Designing a helical minibinder against Aspergillus TCTP

This site on the Aspergillus translationally-controlled tumor protein (TCTP) homolog poses a mixed chemical problem. Hydrophobic side chains lie among loops that expose backbone groups and many charges, so a binder must cover the greasy surface while compensating the polar groups it takes away from water.

Target sequence: MIIYKDIISGDEVLSDTYNIKTVDGVLYECDCRKYLKKTNEDFELEGANPSAEGGDDEGGAEGGEVMVHDIEDQFRLVWLKAEDGAKPPKDAFKGHLKTYMKKVLKALQDKGAPDETINEFKKGAPAAVNKILKNYDNYDVLMGESMDGDAMHILIDFREDGVTPYATLWKHGLEEMKV

Starting binder, 68 residues: MSPRQQARQRRREERRRRNRRRYEQFKQRFEALRRRAGGGGSRKQREALAIMAAIYERWEARFRRQQQ

Structure prediction before any mutation:
């Protein structure tokens, strides 16, 4: 089994148990599933899962249950949103992406990634950023468990069928760990 | 307690300690940026602070549930 770790935070955010598709050479997409989870499952642990609140609009939970995405639950992902439920403004997200692209490029260079890999990222990233920004209103935004604001922002949207959720991650912002 | 149960407990405790350390580091960075931006922060600083404020609320919600 392969675990994918965020190269900036070290958070585990994806695995090869998902059907991962490469998009535009620089993005990973994978379909998600939603299911009910008990809200107090990790009651005695610090950091009991507040992110589960963000995924429960479908199906309505009662009696201490919430709807969550499978990737969100498996990797303890956290919704990036304010107390009132609002995600950061588009301009702030754009500012994050600019910084994030520089950090990913630096990380690739520092670890001696092949020129082909670095060029793949440089070539594909601008169009992918523009597409993401154009569709920003449609995304929910997740972070890794550590809530590192400099690390990858993982995006959740629905497929064109309107019912299948999917996650988008940056291919070059991940490193593989065999387990 | 079985060896498997002991291993799970150790992993949970390690995650807790790591999360507390990361929160304290985040909080220090957040307070420092607020201080530097106080009284006339740039657009870039204000955009960064908007994201950090949302993150701070997520940390606070996480720990608030632990105290109940």
């Amino acid at each position: 089994m392969i675990i994918y770790k965020d190269i900036i935070s070290g958070d585990e955010v994806l695995s090869d148990t998902y059907n991962i598709k490469t998009v535009d050479g620089v993005l990973y997409e994978c379909d998600c599933r939603k299911y009910l989870k008990k809200t107090n499952e990790d009651f005695e642990l610090e950091g009991a899962n507040p992110s589960a609140e963000g995924g429960d609009d479908e199906g309505g939970a009662e009696g201490g249950e919430v709807m969550v995405h499978d990737i969100e639950d498996q990797f303890r992902l956290v919704w990036l949103k304010a107390e009132d439920g609002a995600k950061p403004p588009k301009d702030a997200f754009k500012g994050h992406l600019k910084t994030y692209m520089k950090k990913v490029l630096k990380a690739l260079q520092d670890k001696g990634a092949p020129d082909e890999t670095i060029n793949e990222f440089k070539k594909g990233a601008p169009a992918a950023v523009n597409k993401i920004l154009k569709n920003y209103d449609n995304y929910d935004v997740l972070m890794g468990e550590s809530m590192d604001g400099d690390a990858m922002h993982i995006l959740i949207d629905f497929r064109e069928d309107g019912v299948t959720p999917y996650a988008t991650l940056w291919k070059h912002g991940l490193e593989e760990m065999k387990v | 307690m079985s060896p498997r149960q002991q291993a799970r407990q150790r992993r949970r405790e390690e995650r807790r300690r790591r999360n507390r350390r990361r929160y304290e580091q985040f909080k220090q960075r957040f307070e420092a940026l607020r201080r530097r931006a106080g009284g006339g922060g740039s657009r870039k600083q204000r955009e960064a602070l908007a994201i950090m404020a949302a993150i701070y609320e997520r940390w606070e919600a996480r720990f608030r549930r632990q105290q109940q």

The binder lays helix 2 across target V78, L80, P88, M143 and M147, while arginines on helix 1 approach target E145 and S146. All structures and outcomes here are predicted, and none is measured. Each step mutates the reference, meaning the best design so far. Residues belong to the binder unless marked as the target's.

1. E47G/W59F changes helix 2, where E47 rests against target A92 and the like-charged D91, and W59 covers target S146 and M147. When the pair is applied, contact with the target should strengthen, and this variant becomes the reference. G47 only grazes target A92, F59 keeps target M147, and A54 slips off target K81. Relief of acid-acid repulsion is a plausible reason, though the smaller ring may also contribute.

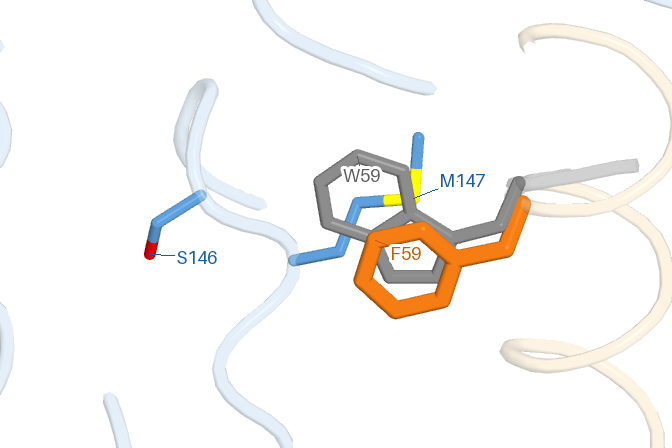
W59F beside target S146 and M147, with the old side chain gray, the new one orange and target residues blue. Each close-up shows one of several predicted models, with close polar atoms joined by dashes; the text follows the consensus of the predictions, so the two can differ.

2. A54I/Q66L replaces two lightly engaged helix 2 residues: A54 brushes target L80, K81 and A82, and Q66 brushes target E44. For this variant, predicted binding improves, and both mutations are carried forward. I54 nestles against target L80, K81, A82, K87 and P88, while L66 has no lasting partner. R58 gains a hydrogen bond to the target W79 backbone, and E57 stops packing against target E83. The branched side chain probably fills space that alanine left empty, although the mutations are not tested separately.

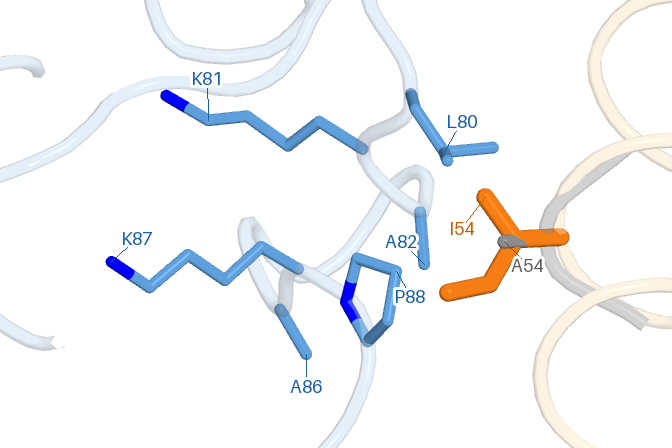
A54I among target L80, K81, A82, A86, K87 and P88.

3. R22W/R29K/R62Q spans both helices. On helix 1, R22 leans on target S146 and R29 pairs with target D150; on helix 2, R62 hydrogen-bonds to the target E145 backbone and lies against target M147. If these mutations were made, binding would probably be severely compromised. The variant cannot be placed reliably on the target. Losing the backbone bond of R62 or the reach of R29 could be responsible.

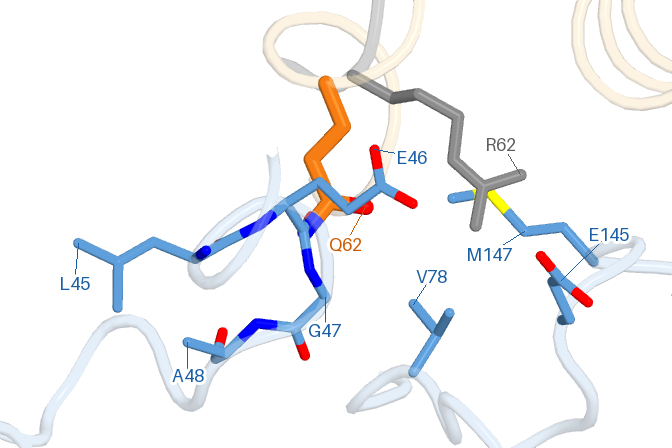
R62Q, overlaid on the earlier pose, with target L45, E46, G47, A48, V78, E145 and M147.

4. K44L/E57R alters helix 2, where K44 just reaches target T99, and E57 sits against target A82 and hydrogen-bonds to the target E83 backbone. In terms of predicted binding, this is a large step backward from the reference. L44 merely skims target G95, R57 holds no contact, and I54 leaves target K87. The lost glutamate contacts are the likelier cause, since a carboxylate can accept a hydrogen bond from a backbone amide and an arginine side chain cannot.

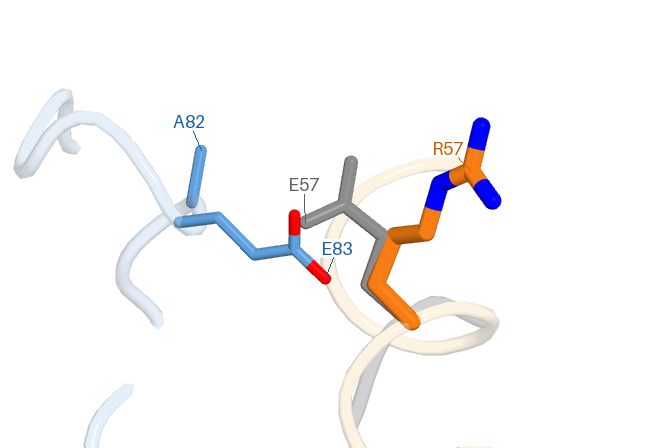
E57R beside target A82 and E83.

5. R12Y/R58E/F59V combines a free helix 1 position with two engaged ones on helix 2. R58 hydrogen-bonds to the backbone of target G47, A48 and W79 and lies along target P50, V78, M143 and M147; F59 also touches target M147. Against the target, the variant is predicted to perform far worse than the reference. The binder shifts, and R15 loses target E145. E58 still touches target V78 and M147, and V59 the latter, but the backbone bonds of residue 58 vanish, presumably because glutamate cannot donate to carbonyls.

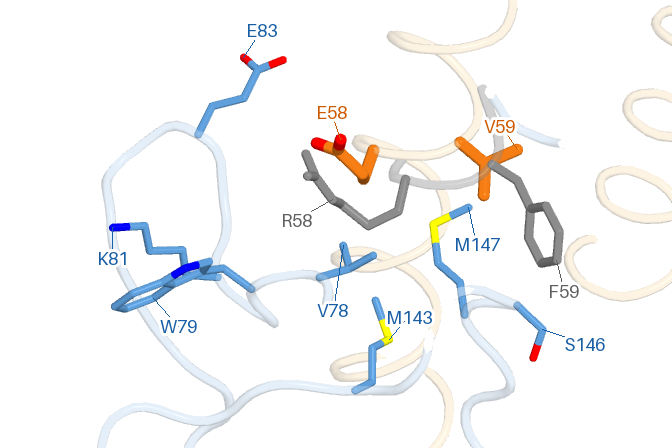
R58E/F59V with target V78, W79, K81, E83, M143, S146 and M147.

6. R15K/R16Q lies on helix 1, where R15 pairs with target E145 while pressing against the like-charged target R76, and R16 is unengaged. When these mutations are applied, contact with the target should persist about unchanged, and the reference is kept. K15 retains the salt bridge and stays near target R76 without packing against it. Either cation seems to serve here.

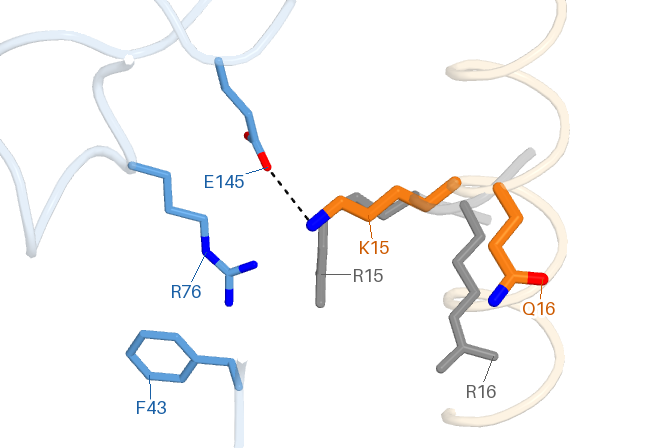
R15K/R16Q near target F43, R76 and E145.

7. R12E/R58D reverses two charges, at the unengaged R12 and at R58, which bonds to the target backbone beside target V78 and M147. For this variant, binding probably deteriorates sharply. No dependable arrangement of the complex emerges. Aspartate has neither the length nor the donors of arginine, which makes position 58 the stronger suspect.

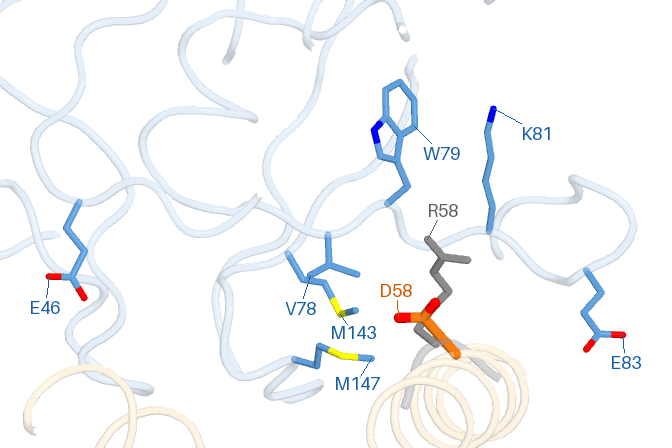
R58D with target E46, V78, W79, K81, E83, M143 and M147.

8. R22Y/R29E/R65L removes three arginines, which respectively touch target S146, pair with target D150 and, from late in helix 2, rest on target L45. If these mutations were made, binding would probably be compromised. In a shifted pose, Y22 bonds to the target S9 backbone and meets target S146 and D148, and R18 pairs with target D11, but E29 and L65 are disengaged. Putting an acid where a cation faced an acidic loop may outweigh those gains.

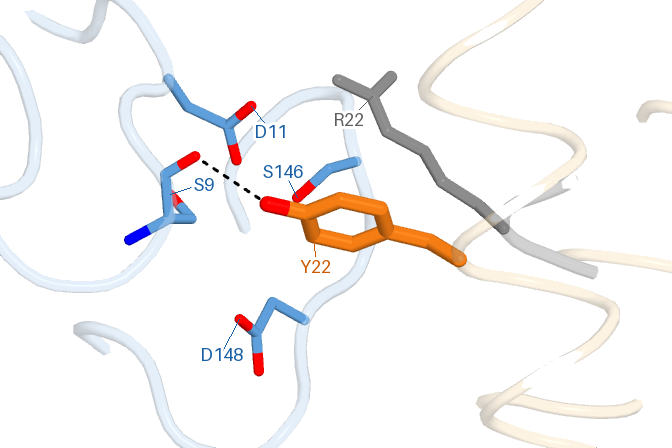
R22Y beside target S9, D11, S146 and D148.

9. R29I/E57H replaces the partner of target D150 and the glutamate that holds target A82 and the E83 backbone. In terms of computed binding, it is a long way behind the reference. I29 makes no stable contact, and H57 touches target A82 and E83 without the hydrogen bond. Two polar links are gone, and new ones from R16 to target E44 and from R22 to target S146 apparently do not compensate.

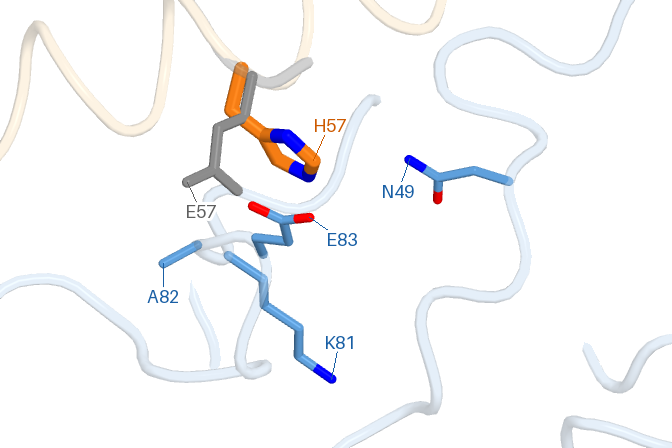
E57H with target N49, K81, A82 and E83.

10. K44R/R58Y/R65M runs along helix 2: K44 grazes target T99, R58 bonds to the backbone of target G47, A48 and W79, and R65 rests on target L45. Against the target, the variant is expected to fare much worse than the reference. Its placement is too uncertain to read contacts from. A rigid phenol probably cannot reproduce the spread of donors on R58, though the other mutations may share the blame.

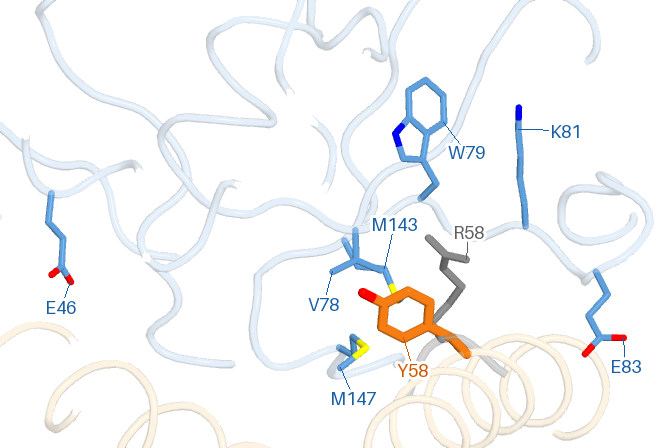
R58Y with target E46, V78, W79, K81, E83, M143 and M147.

11. R12E/R15W/R58K changes the free R12, the R15 that pairs with target E145, and the backbone-bonding R58. When the set is applied, contact with the target should weaken. The binder moves, with W15 bonding to the target E145 backbone and touching target M147. K58 keeps target V78 and M147 and bonds to the backbone of target W79 and K81, but R62 loses its backbone bond and E57 leaves target A82. Lysine looks like a partial substitute for arginine, although the bulky W15 could also drive the shift.

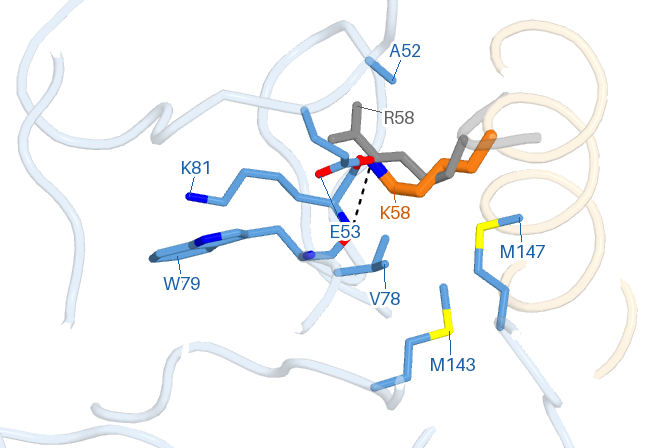
R58K with target A52, E53, V78, W79, K81, M143 and M147.

12. F59Y/R65M affects the residues lying on target M147 and L45, respectively. For this variant, binding probably deteriorates. Y59 keeps target M147 and adds a bond to the target S146 backbone, and R22 gains bonds to target S9 and S146, while M65 gives up target L45 and only skims target E58. The contacts do not clearly explain the result; losing R65 or desolvating the hydroxyl may cost more than the new bonds return.

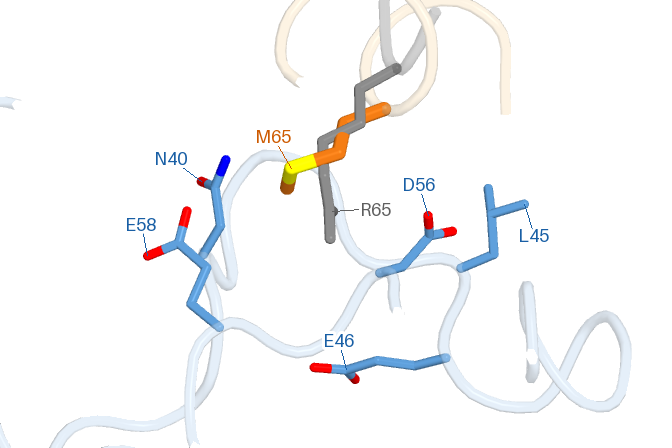
R65M near target N40, L45, E46, D56 and E58.

13. I55L/R58S sits mid-helix 2, where I55 covers target L80 and M143 and R58 reaches the target backbone. If these mutations were made, binding would probably be badly compromised. The complex has no trustworthy geometry. Serine is presumably too short to do the work of R58, so little can be concluded about leucine at 55.

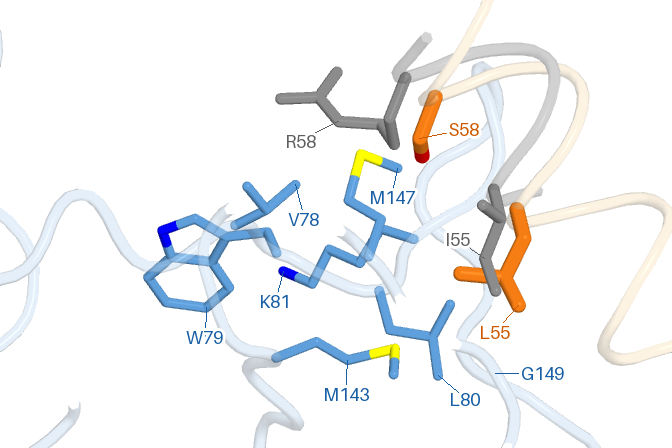
I55L/R58S with target V78, W79, L80, K81, M143, M147 and G149.

14. I54P/F59Y/L66M changes I54, seated between target L80 and P88, along with F59 on target M147 and the free L66. In terms of predicted binding, this is a major retreat from the reference. No bound position can be assigned with confidence. Proline lacks the amide hydrogen a helix needs, so it probably distorts helix 2 in the middle of the interface.

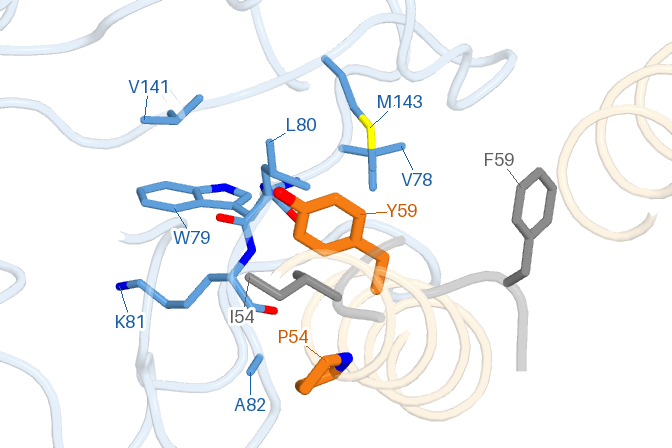
I54P/F59Y, overlaid on the earlier pose, with target V78, W79, L80, K81, A82, V141 and M143.

15. R29Y/L66M replaces the arginine paired with target D150 and a leucine with no regular partner. Against the target, the variant is predicted to perform worse than the reference. Neither new side chain settles on the target. Since position 66 is disengaged both before and after, the lost salt bridge is the simplest explanation, consistent with steps 8 and 9.

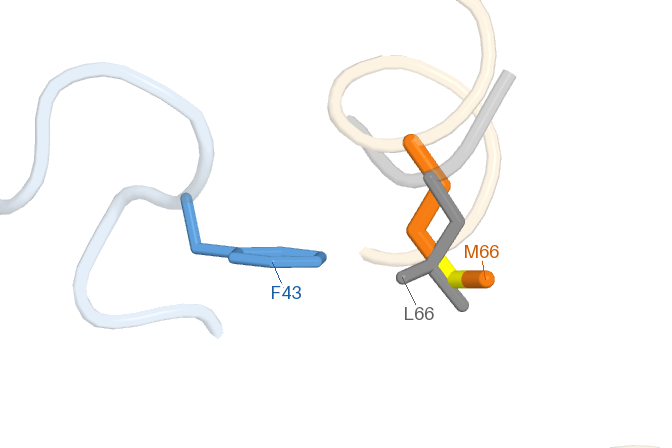
L66M with target F43.

16. I54Y/L66I changes the same free position and the isoleucine against target L80, K81, A82, K87 and P88. When the pair is applied, contact with the target should weaken greatly. Y54 additionally reaches target A86 and P89 and bonds to the target K87 backbone, but the binder shifts, I55 loses target L80, and R58 loses its bond to target W79. The ring seems too large, gaining its contacts at its neighbours' expense.

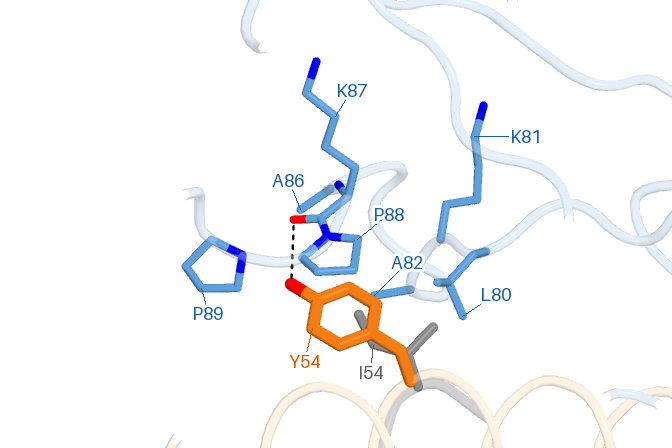
I54Y among target L80, K81, A82, A86, K87, P88 and P89.

17. R15E/I55N replaces the cation between target R76 and E145 and the isoleucine on target L80 and M143. For this variant, binding probably deteriorates severely. It finds no convincing seat on the target. A polar amide would suit that hydrophobic patch poorly, and E15 could repel target E145; either or both may matter.

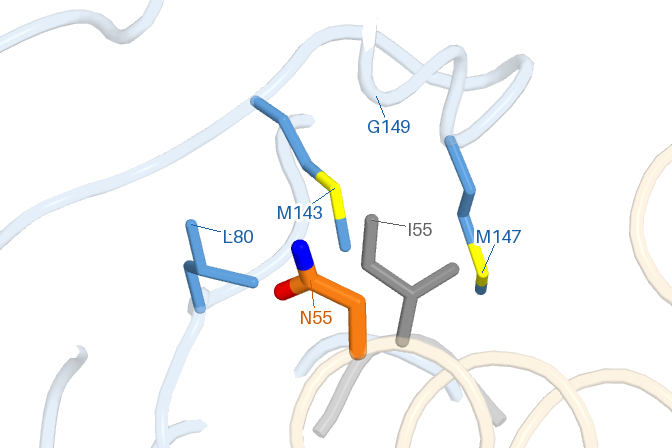
I55N, overlaid on the earlier pose, with target L80, M143, M147 and G149.

18. R22W/G38A/K44E changes R22 on target S146, the unengaged G38 in the connecting loop, and K44, which grazes target T99. If these mutations were made, binding would probably be improved, and the variant becomes the reference. W22 lies across target E145 and S146, E44 pairs with target K98, and A38 stays free. R18 takes over target E145 from R15, R29 moves from target D150 to D148, I51 gains target L80, and I54 releases target K87. Ring packing and the new charge pair are both plausible contributors, and W22 now seems unlikely to explain step 3 by itself.

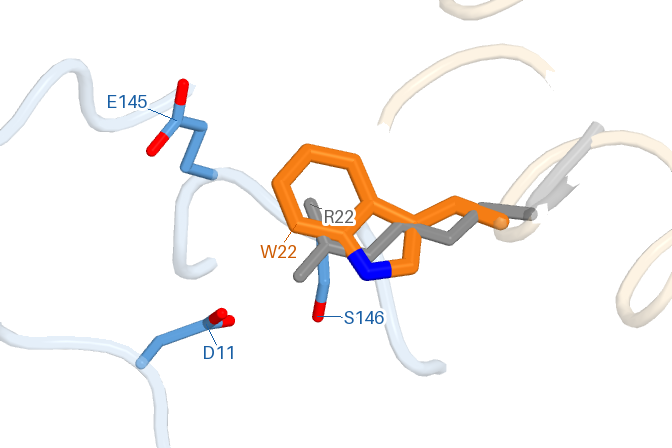
R22W beside target D11, E145 and S146.

The best design is the one from step 18, carrying R22W/G38A/K44E/E47G/A54I/W59F/Q66L. It is predicted to bind far better than the start, with a confidently modelled interface.

Final sequence: MSPRQQARQRRREERRRRNRRWYEQFKQRFEALRRRAAGGGSREQRGALAIMAIIYERFEARFRRLQQ

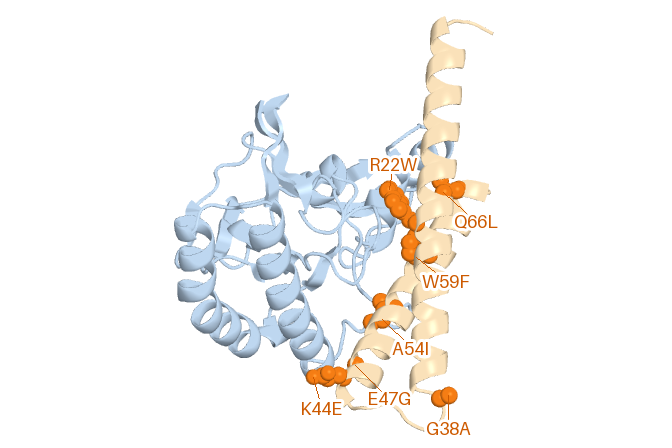
The whole final complex, with the target pale blue, the binder pale orange and side chains that differ from the start as orange spheres.

The predictions favor an unbroken helix 2 with a hydrophobic face: I51, I54 and I55 around target L80, P88 and M143, and F59 on target M147. Position 54 appears to want a medium, branched side chain. Beside this core they favor R58, R62 and E57, all hydrogen-bonding to the target backbone. Every variant lacking R58 falls behind, though each carries other mutations too.

At the rim they favor complementary charges, with R18 near target E145, R29 near target D148 and D150, and binder E44 opposite target K98. Arginine or lysine serves at 15, and tryptophan fits at 22. They argue against an acid at 47 beside target D91, proline or tyrosine at 54, a polar residue at 55, and acidic or short side chains at 58. Extra contacts are a poor guide when they come at the cost of the core.